Mutating a minibinder against a DUF1841 family protein

The target, a DUF1841 family protein from Caldithrix abyssi or possibly one domain of it: MEYNPLVAPHPEEWLELDEMERNTLVREYHERAGVKLPDQTMHATFHVIVENQLAEGLPDVVEALERLQNEGLDRHEAIHAIGSVLLEHIWKTVHAPDEFTETESYLKALRKLTKKSWLKKMKK

The starting 66-residue binder: RRVREEPIRFDERVPFEEFLEVLADVAIAFGARLDPRAVPPELRGRTISLLELRRIFSGEGLRAAQ

Structure prediction before any mutation:
Amino acid sequence: MEYNPLVAPHPEEWLELDEMERNTLVREYHERAGVKLPDQTMHATFHVIVENQLAEGLPDVVEALERLQNEGLDRHEAIHAIGSVLLEHIWKTVHAPDEFTETESYLKALRKLTKKSWLKKMKK
Amino acid sequence: RRVREEPIRFDERVPFEEFLEVLADVAIAFGARLDPRAVPPELRGRTISLLELRRIFSGEGLRAAQ
Repeated sequence: MEYNPLVAPHPEEWLELDEMERNTLVREYHERAGVKLPDQTMHATFHVIVENQLAEGLPDVVEALERLQNEGLDRHEAIHAIGSVLLEHIWKTVHAPDEFTETESYLKALRKLTKKSWLKKMKK
Repeated sequence: RRVREEPIRFDERVPFEEFLEVLADVAIAFGARLDPRAVPPELRGRTISLLELRRIFSGEGLRAAQ
């Protein structure tokens, strides 16, 4: 199969791939698109994490993707927006592990994510 | 002084110091800006891989953390 962030992969087909195959497919997409990234493998890993959560049908992730697209983001932009929340959560967890509970988890932050809030972060 | 010439390999274990530096750079592409911070004392000398990170945020991993 070939990865294109604008077109959801078939969940069963995606989940059958091993870890490194998924990462390779995403890296190959960015290479074909001619995108220069600070770390291709880490960037691809965040695509894979979000795509895995979507393929597994995690409700908060599926709902966030649908909401962002309804607000006007394309699927690739929506994946980046979700990924931004994931990256912020990882950063906070690493630097303040005792301050985070399930109530302040990644999934709760996704429920608040909108096109507006994401674009506002990019402008600051 | 460290210089990383190639991307982190998916299964490569790297120190948290290096992981967090690369993470901050990658975050810009996703529209996130991560404040620079020192590695917490409890993580110094410890390593992480991108494979581990992926497992933590799987559906199974998220359910287990609740």

The site is mostly helical. The binder's first helix lies across target Met42, His43, Phe46, Leu87 and Trp91, while its second runs past target Glu19, Thr45, Ile49 and Ile90. All structures here are computed, and so is every verdict on whether binding rises, falls or holds. Each variant is made from, and compared with, the best design so far, called the incumbent.

A32Q changes a binder loop alanine resting on target Ser84 and Glu88. It is predicted to be neutral. The glutamine hydrogen-bonds to Glu88 and the Ser84 backbone, but some packing is lost elsewhere, perhaps cancelling any gain.

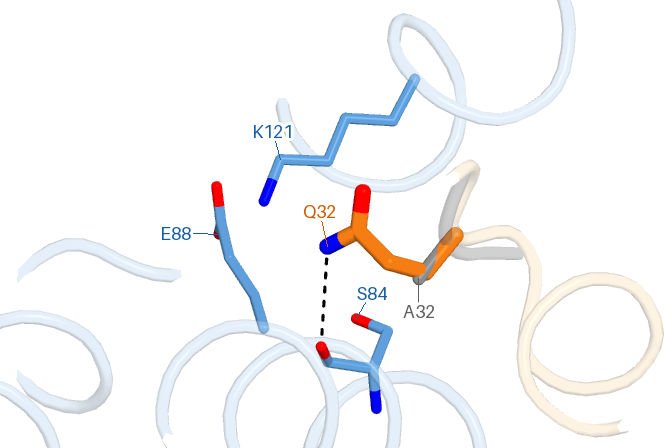
A32Q beside target Ser84, Glu88 and Lys121, with the old side chain gray, the new one orange and target residues blue. Throughout, dashed lines are the polar contacts of just the one model drawn; the text follows the consensus of the predictions, so the two can differ.

A65V alters a third-helix residue with no stable target contact. Predicted affinity holds steady. Valine only grazes target Thr101, Glu102 and Thr103, probably burying too little to matter.

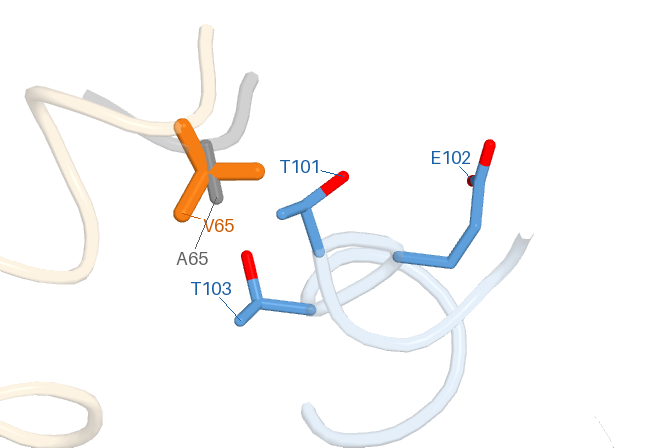
A65V with target Thr101, Glu102 and Thr103.

In V22S+R33Y+F57L+Q66K, the original valine touches target Asp39 and Met42, the arginine Lys124, and the glutamine, faintly, Leu107. Binder Phe57 lies against target Leu86, His89 and Ile90, with a backbone hydrogen bond to Gln53. Predicted affinity decreases. Ser22 loses target Asp39, and Leu57 reaches Ile49 but gives up His89 and Gln53. The smaller side chains may cover the site less well, though no single mutation can be blamed.

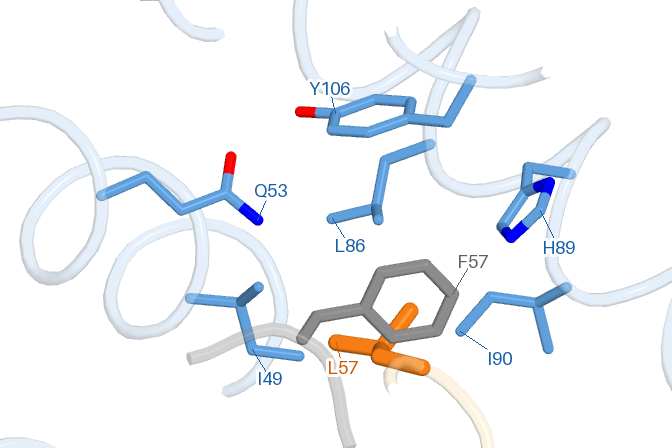
F57L with target Ile49, Gln53, Leu86, His89, Ile90 and Tyr106.

D35T replaces a loop aspartate that has a backbone hydrogen bond with target Trp91. The prediction is neutral. Threonine keeps the bond, which presumably needs no particular side chain.

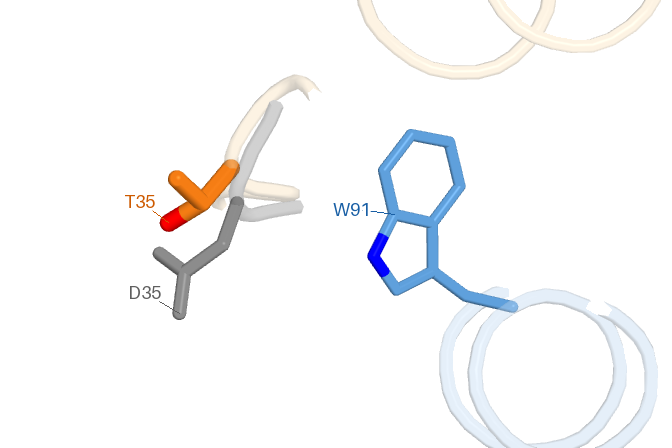
D35T with target Trp91.

Next door, P36A removes a proline that just brushes target Trp91. Predicted affinity is essentially unchanged. Alanine makes the same light contact, suggesting the ring is dispensable.

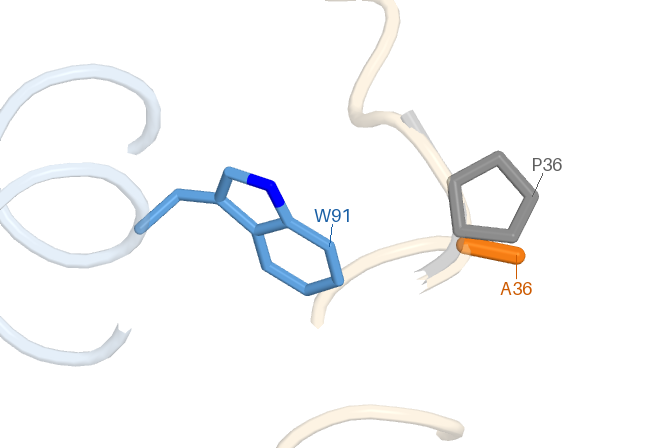
P36A with target Trp91.

L23E+A27G+R54N+Q66I involves a leucine set among target Met42, Phe46, Leu87 and Trp91, an alanine on Leu87, an arginine salt-bridged to Glu19, and the peripheral glutamine. The combination is predicted to be strongly deleterious, and no reliable complex emerges. A carboxylate in that hydrophobic patch and a helix-weakening glycine are plausible causes, but neither is tested alone.

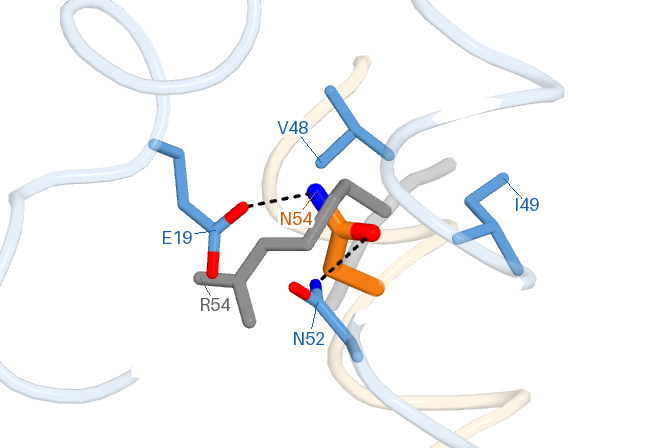
R54N with target Glu19, Val48, Ile49 and Asn52.

R9Q+L23M+F30L+P36A changes the same leucine and proline, an arginine grazing target Thr41, and binder Phe30. That ring fills a pocket of target His43, Phe46, His47, His80, Gly83, Ser84 and Leu87, while its backbone hydrogen-bonds to Trp118. Predicted affinity decreases sharply. The binder docks differently, with Leu30 displaced to target Thr103 and Tyr106. Since P36A alone is neutral, the changes at the well-packed positions 23 and 30 are likelier causes.

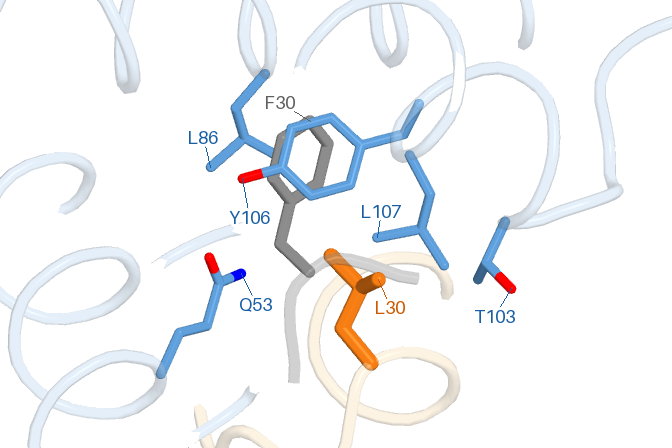
F30L with target Gln53, Leu86, Thr103, Tyr106 and Leu107, the old binder superposed on the new pose.

In A24S+A27V+E42D+L53V, the alanines sit by target Trp91 and Leu87 respectively, the glutamate skims Pro97, and the leucine nestles against Phe46, Ile49 and Ile90. The variant suffers a large decrease in predicted affinity. Of those last partners, Val53 keeps only Ile90, while Val27 still meets Leu87. Shortening the leucine may leave a cavity, and valine is also a poorer helix former.

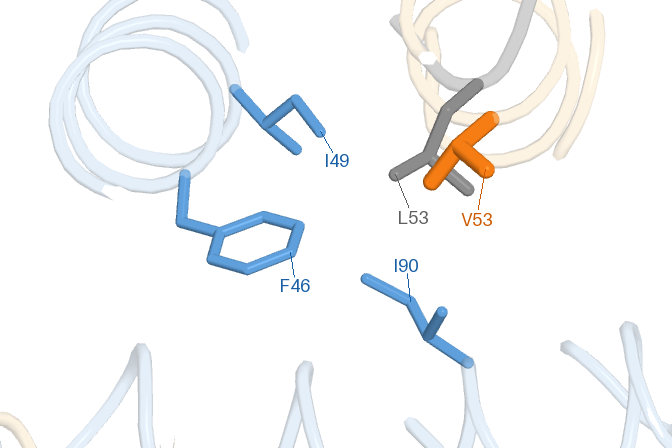
L53V with target Phe46, Ile49 and Ile90.

E42D alone shortens the loop glutamate that skims target Pro97. It is predicted to be neutral. Aspartate makes no lasting contact, so this mutation probably contributed little to the preceding loss.

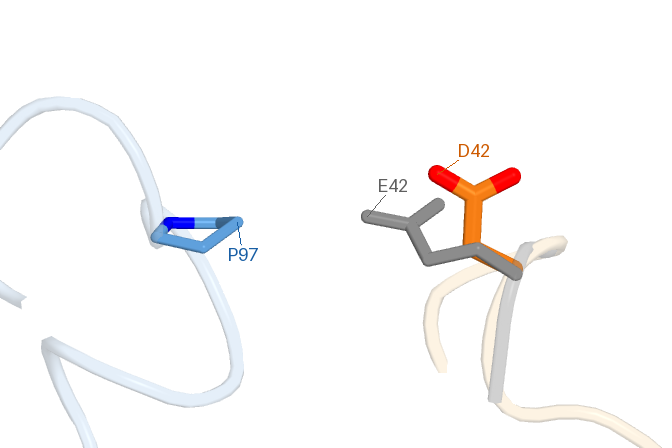
E42D with target Pro97.

L43V trims a loop leucine leaning on target Val94. Predicted affinity stays about level. Valine scarcely reaches Val94, and contacts with target Trp91 and His95 loosen, so this edge appears forgiving.

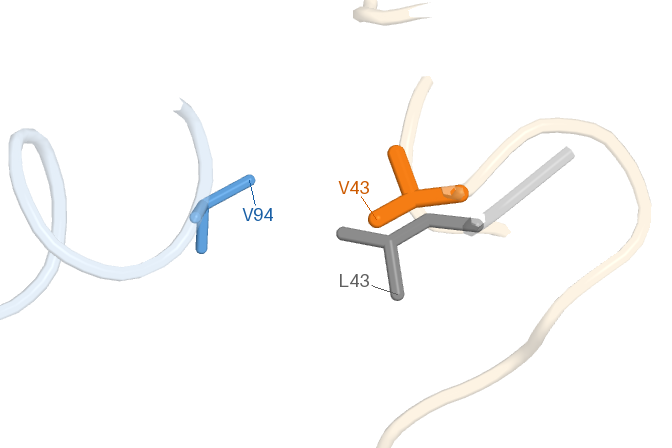
L43V with target Val94.

A29D replaces a first-helix alanine whose contact is a backbone hydrogen bond to target His80. Predicted affinity increases, and the variant becomes the incumbent. Aspartate retains that bond, settles against target Pro38 and His43, and hydrogen-bonds to His43. A short carboxylate seems well placed to engage this histidine at the rim of the pocket holding binder Phe30.

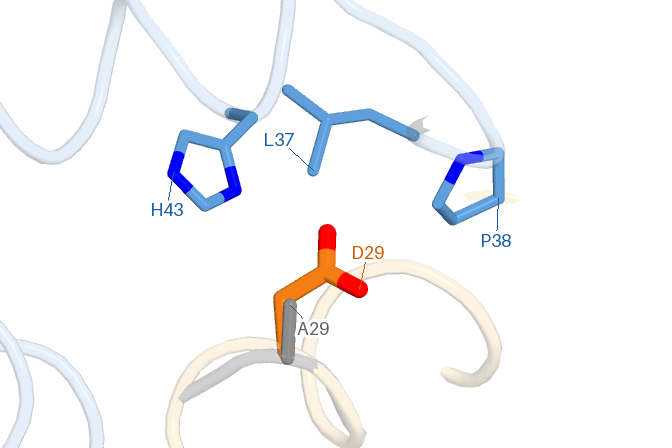
A29D with target Leu37, Pro38 and His43.

G31Y puts a ring on a loop glycine lying lightly against target Ser84, Trp118, Lys121 and Met122. It is predicted to be highly deleterious. No trustworthy binding mode is found. There may be no room for tyrosine, or the turn out of the helix may need backbone angles that favor glycine.

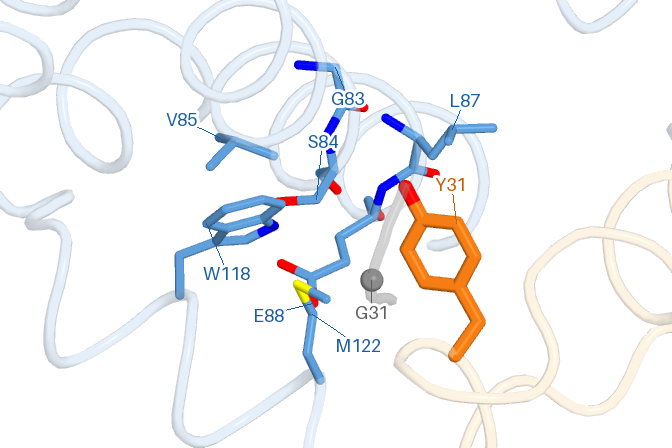
G31Y superposed on the earlier design's pose, with target Gly83, Ser84, Val85, Leu87, Glu88, Trp118 and Met122.

F10W+A24V+F30L+R33Y alters a phenylalanine on target Glu19, Met20 and Asn23, the alanine on Trp91, the pocket phenylalanine and the arginine by Lys124. Predicted affinity decreases greatly. Leu30 stays in the pocket but loses target His43, His47 and Leu87, and binder Asp29 loses its bond to His43. Underfilling the pocket is a reasonable explanation, although the other mutations could contribute.

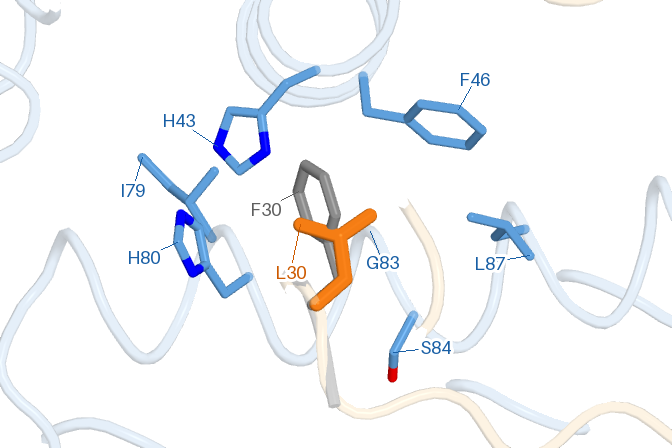
F30L with target His43, Phe46, Ile79, His80, Gly83, Ser84 and Leu87.

L50V shortens a second-helix leucine in contact with target Thr41, Met42 and Thr45. It is predicted to be deleterious. Valine keeps these partners, yet binder Leu23 loses target Met42 and binder Val26 loses Phe46. The leucine may therefore help seat the neighboring helix.

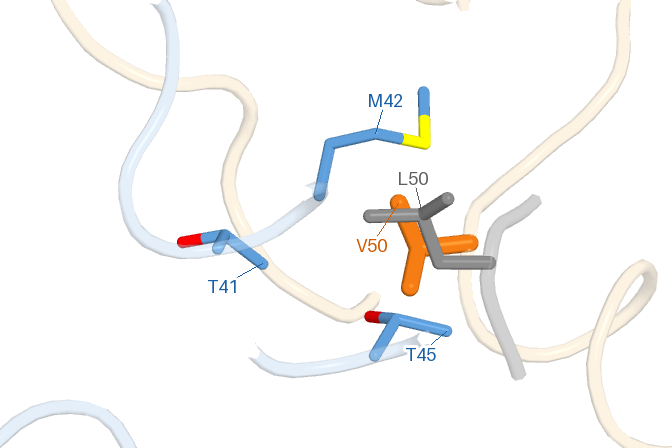
L50V with target Thr41, Met42 and Thr45.

R54A removes the arginine that lies on target Ile49 and forms a salt bridge with Glu19. The change is predicted to be beneficial and joins A29D in the incumbent. Alanine hardly touches the target, but binder Phe10, Asp11 and Ser58 gain contacts with target Thr41, Met20 and Asn52, respectively. Perhaps the arginine's bulk, or its nearness to target Arg22 in the starting model, cost more than the salt bridge repaid.

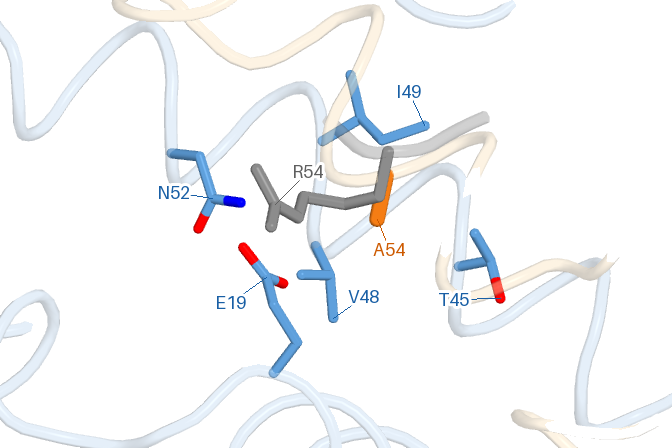
R54A with target Glu19, Thr45, Val48, Ile49 and Asn52.

F57Y adds a hydroxyl to the ring lying on target Ile49, Leu86, His89 and Ile90. Predicted affinity is much the same, so the incumbent stands. Tyrosine keeps most of the packing, but its hydroxyl finds no evident partner.

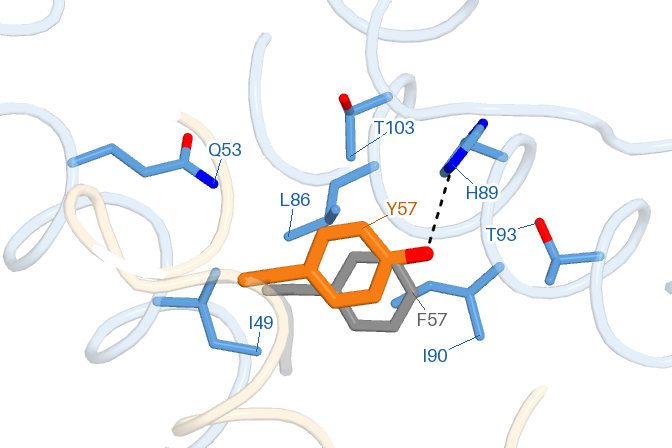
F57Y with target Ile49, Gln53, Leu86, His89, Ile90, Thr93 and Thr103.

D25E+L51R+F57Y+G59A combines that substitution with changes to an aspartate on target Pro38, a leucine on Glu19, and a glycine with a backbone hydrogen bond to Glu56. Predicted affinity increases, and all four enter the incumbent. Glu25 stays on target Pro38, Arg51 forms a salt bridge with Asp18, Tyr57 now hydrogen-bonds to His89, and Ala59 rests on Glu56 and Leu58. Arginine plausibly suits that acidic patch better than leucine, but the credit cannot be divided, and F57Y alone was neutral.

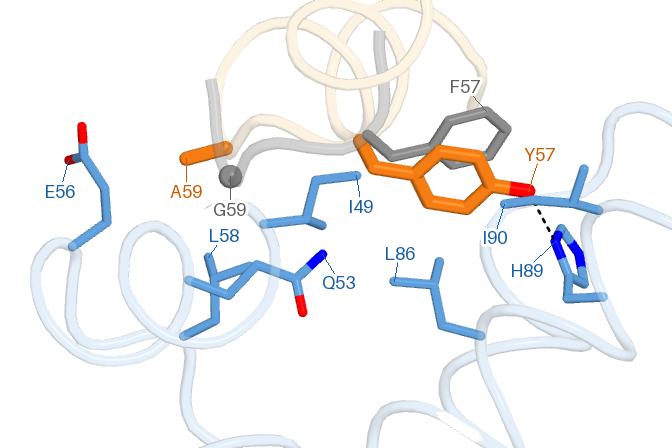
F57Y and G59A with target Ile49, Gln53, Glu56, Leu58, Leu86, His89 and Ile90.

A27I+F30Q+L53Y+A59I changes the alanine near target Leu87, the pocket phenylalanine, the leucine on Phe46, Ile49 and Ile90, and the alanine on Glu56 and Leu58. The predicted effect is severely deleterious. Gln30 has only glancing contacts, Tyr53 retains just target Ile90, and binder Asp29 parts from His43. Disrupting two hydrophobic contacts together probably outweighs the firmer hold of Ile27 on target Leu87.

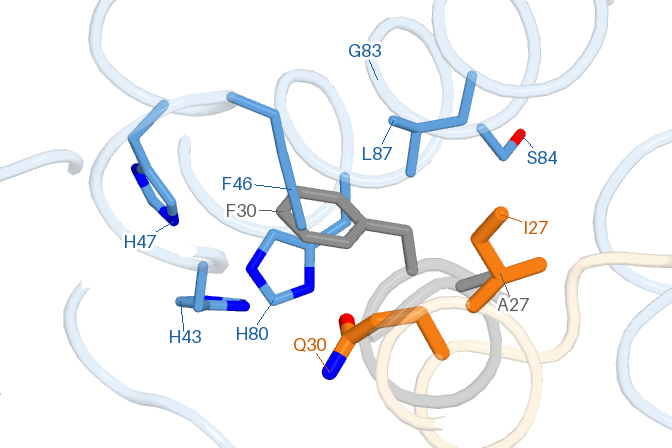
F30Q and A27I with target His43, Phe46, His47, His80, Gly83, Ser84 and Leu87.

F30H changes only the ring in the pocket between target His43 and Leu87. Predicted affinity decreases steeply. Histidine occupies the site but loses target Phe46 and His47, and binder Asp29 loses Pro38 and its bond to His43. A smaller, more polar ring apparently cannot replace phenylalanine, consistent with the losses in the leucine and glutamine variants.

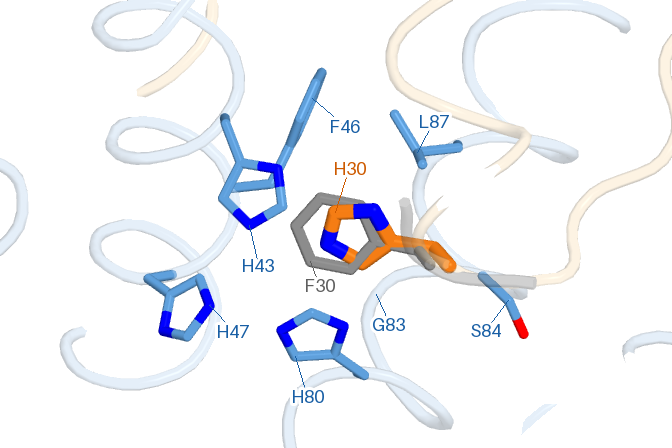
F30H with target His43, Phe46, His47, His80, Gly83, Ser84 and Leu87.

The best design overall carries D25E+A29D+L51R+R54A+F57Y+G59A, and its predicted affinity is far above that of the start, with a confidently modelled interface.

Its sequence: RRVREEPIRFDERVPFEEFLEVLAEVAIDFGARLDPRAVPPELRGRTISLRELARIYSAEGLRAAQ

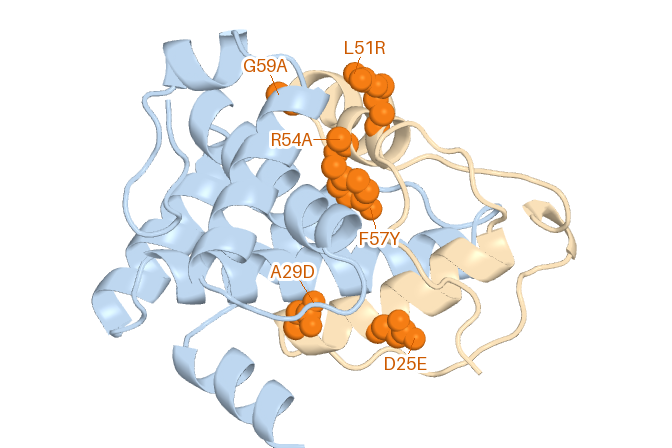
The final complex, with the target pale blue, the binder pale orange and side chains that differ from the start as orange spheres.

The predictions favor a binder that keeps phenylalanine at position 30, filling the pocket around target His43, Phe46 and Leu87, with glycine beside it at 31. They favor leucine at 50 against target Met42 and Thr45. Leucines at 23 and 53 and an aromatic ring at 57 appear to complete the hydrophobic face, though that evidence comes largely from combined mutations.

Around this core, the models prefer aspartate at 29 to hydrogen-bond with target His43, and alanine over arginine at 54. Arginine at 51 facing target Asp18, glutamate at 25, tyrosine at 57 and alanine at 59 are supported only as a group. Binder positions 32, 35, 36, 42, 43 and 65 tolerate the substitutions tried but gain nothing. The changes to avoid are smaller or polar side chains in the hydrophobic core and bulk at position 31, and a new hydrogen bond or an existing salt bridge should not be assumed to raise predicted affinity.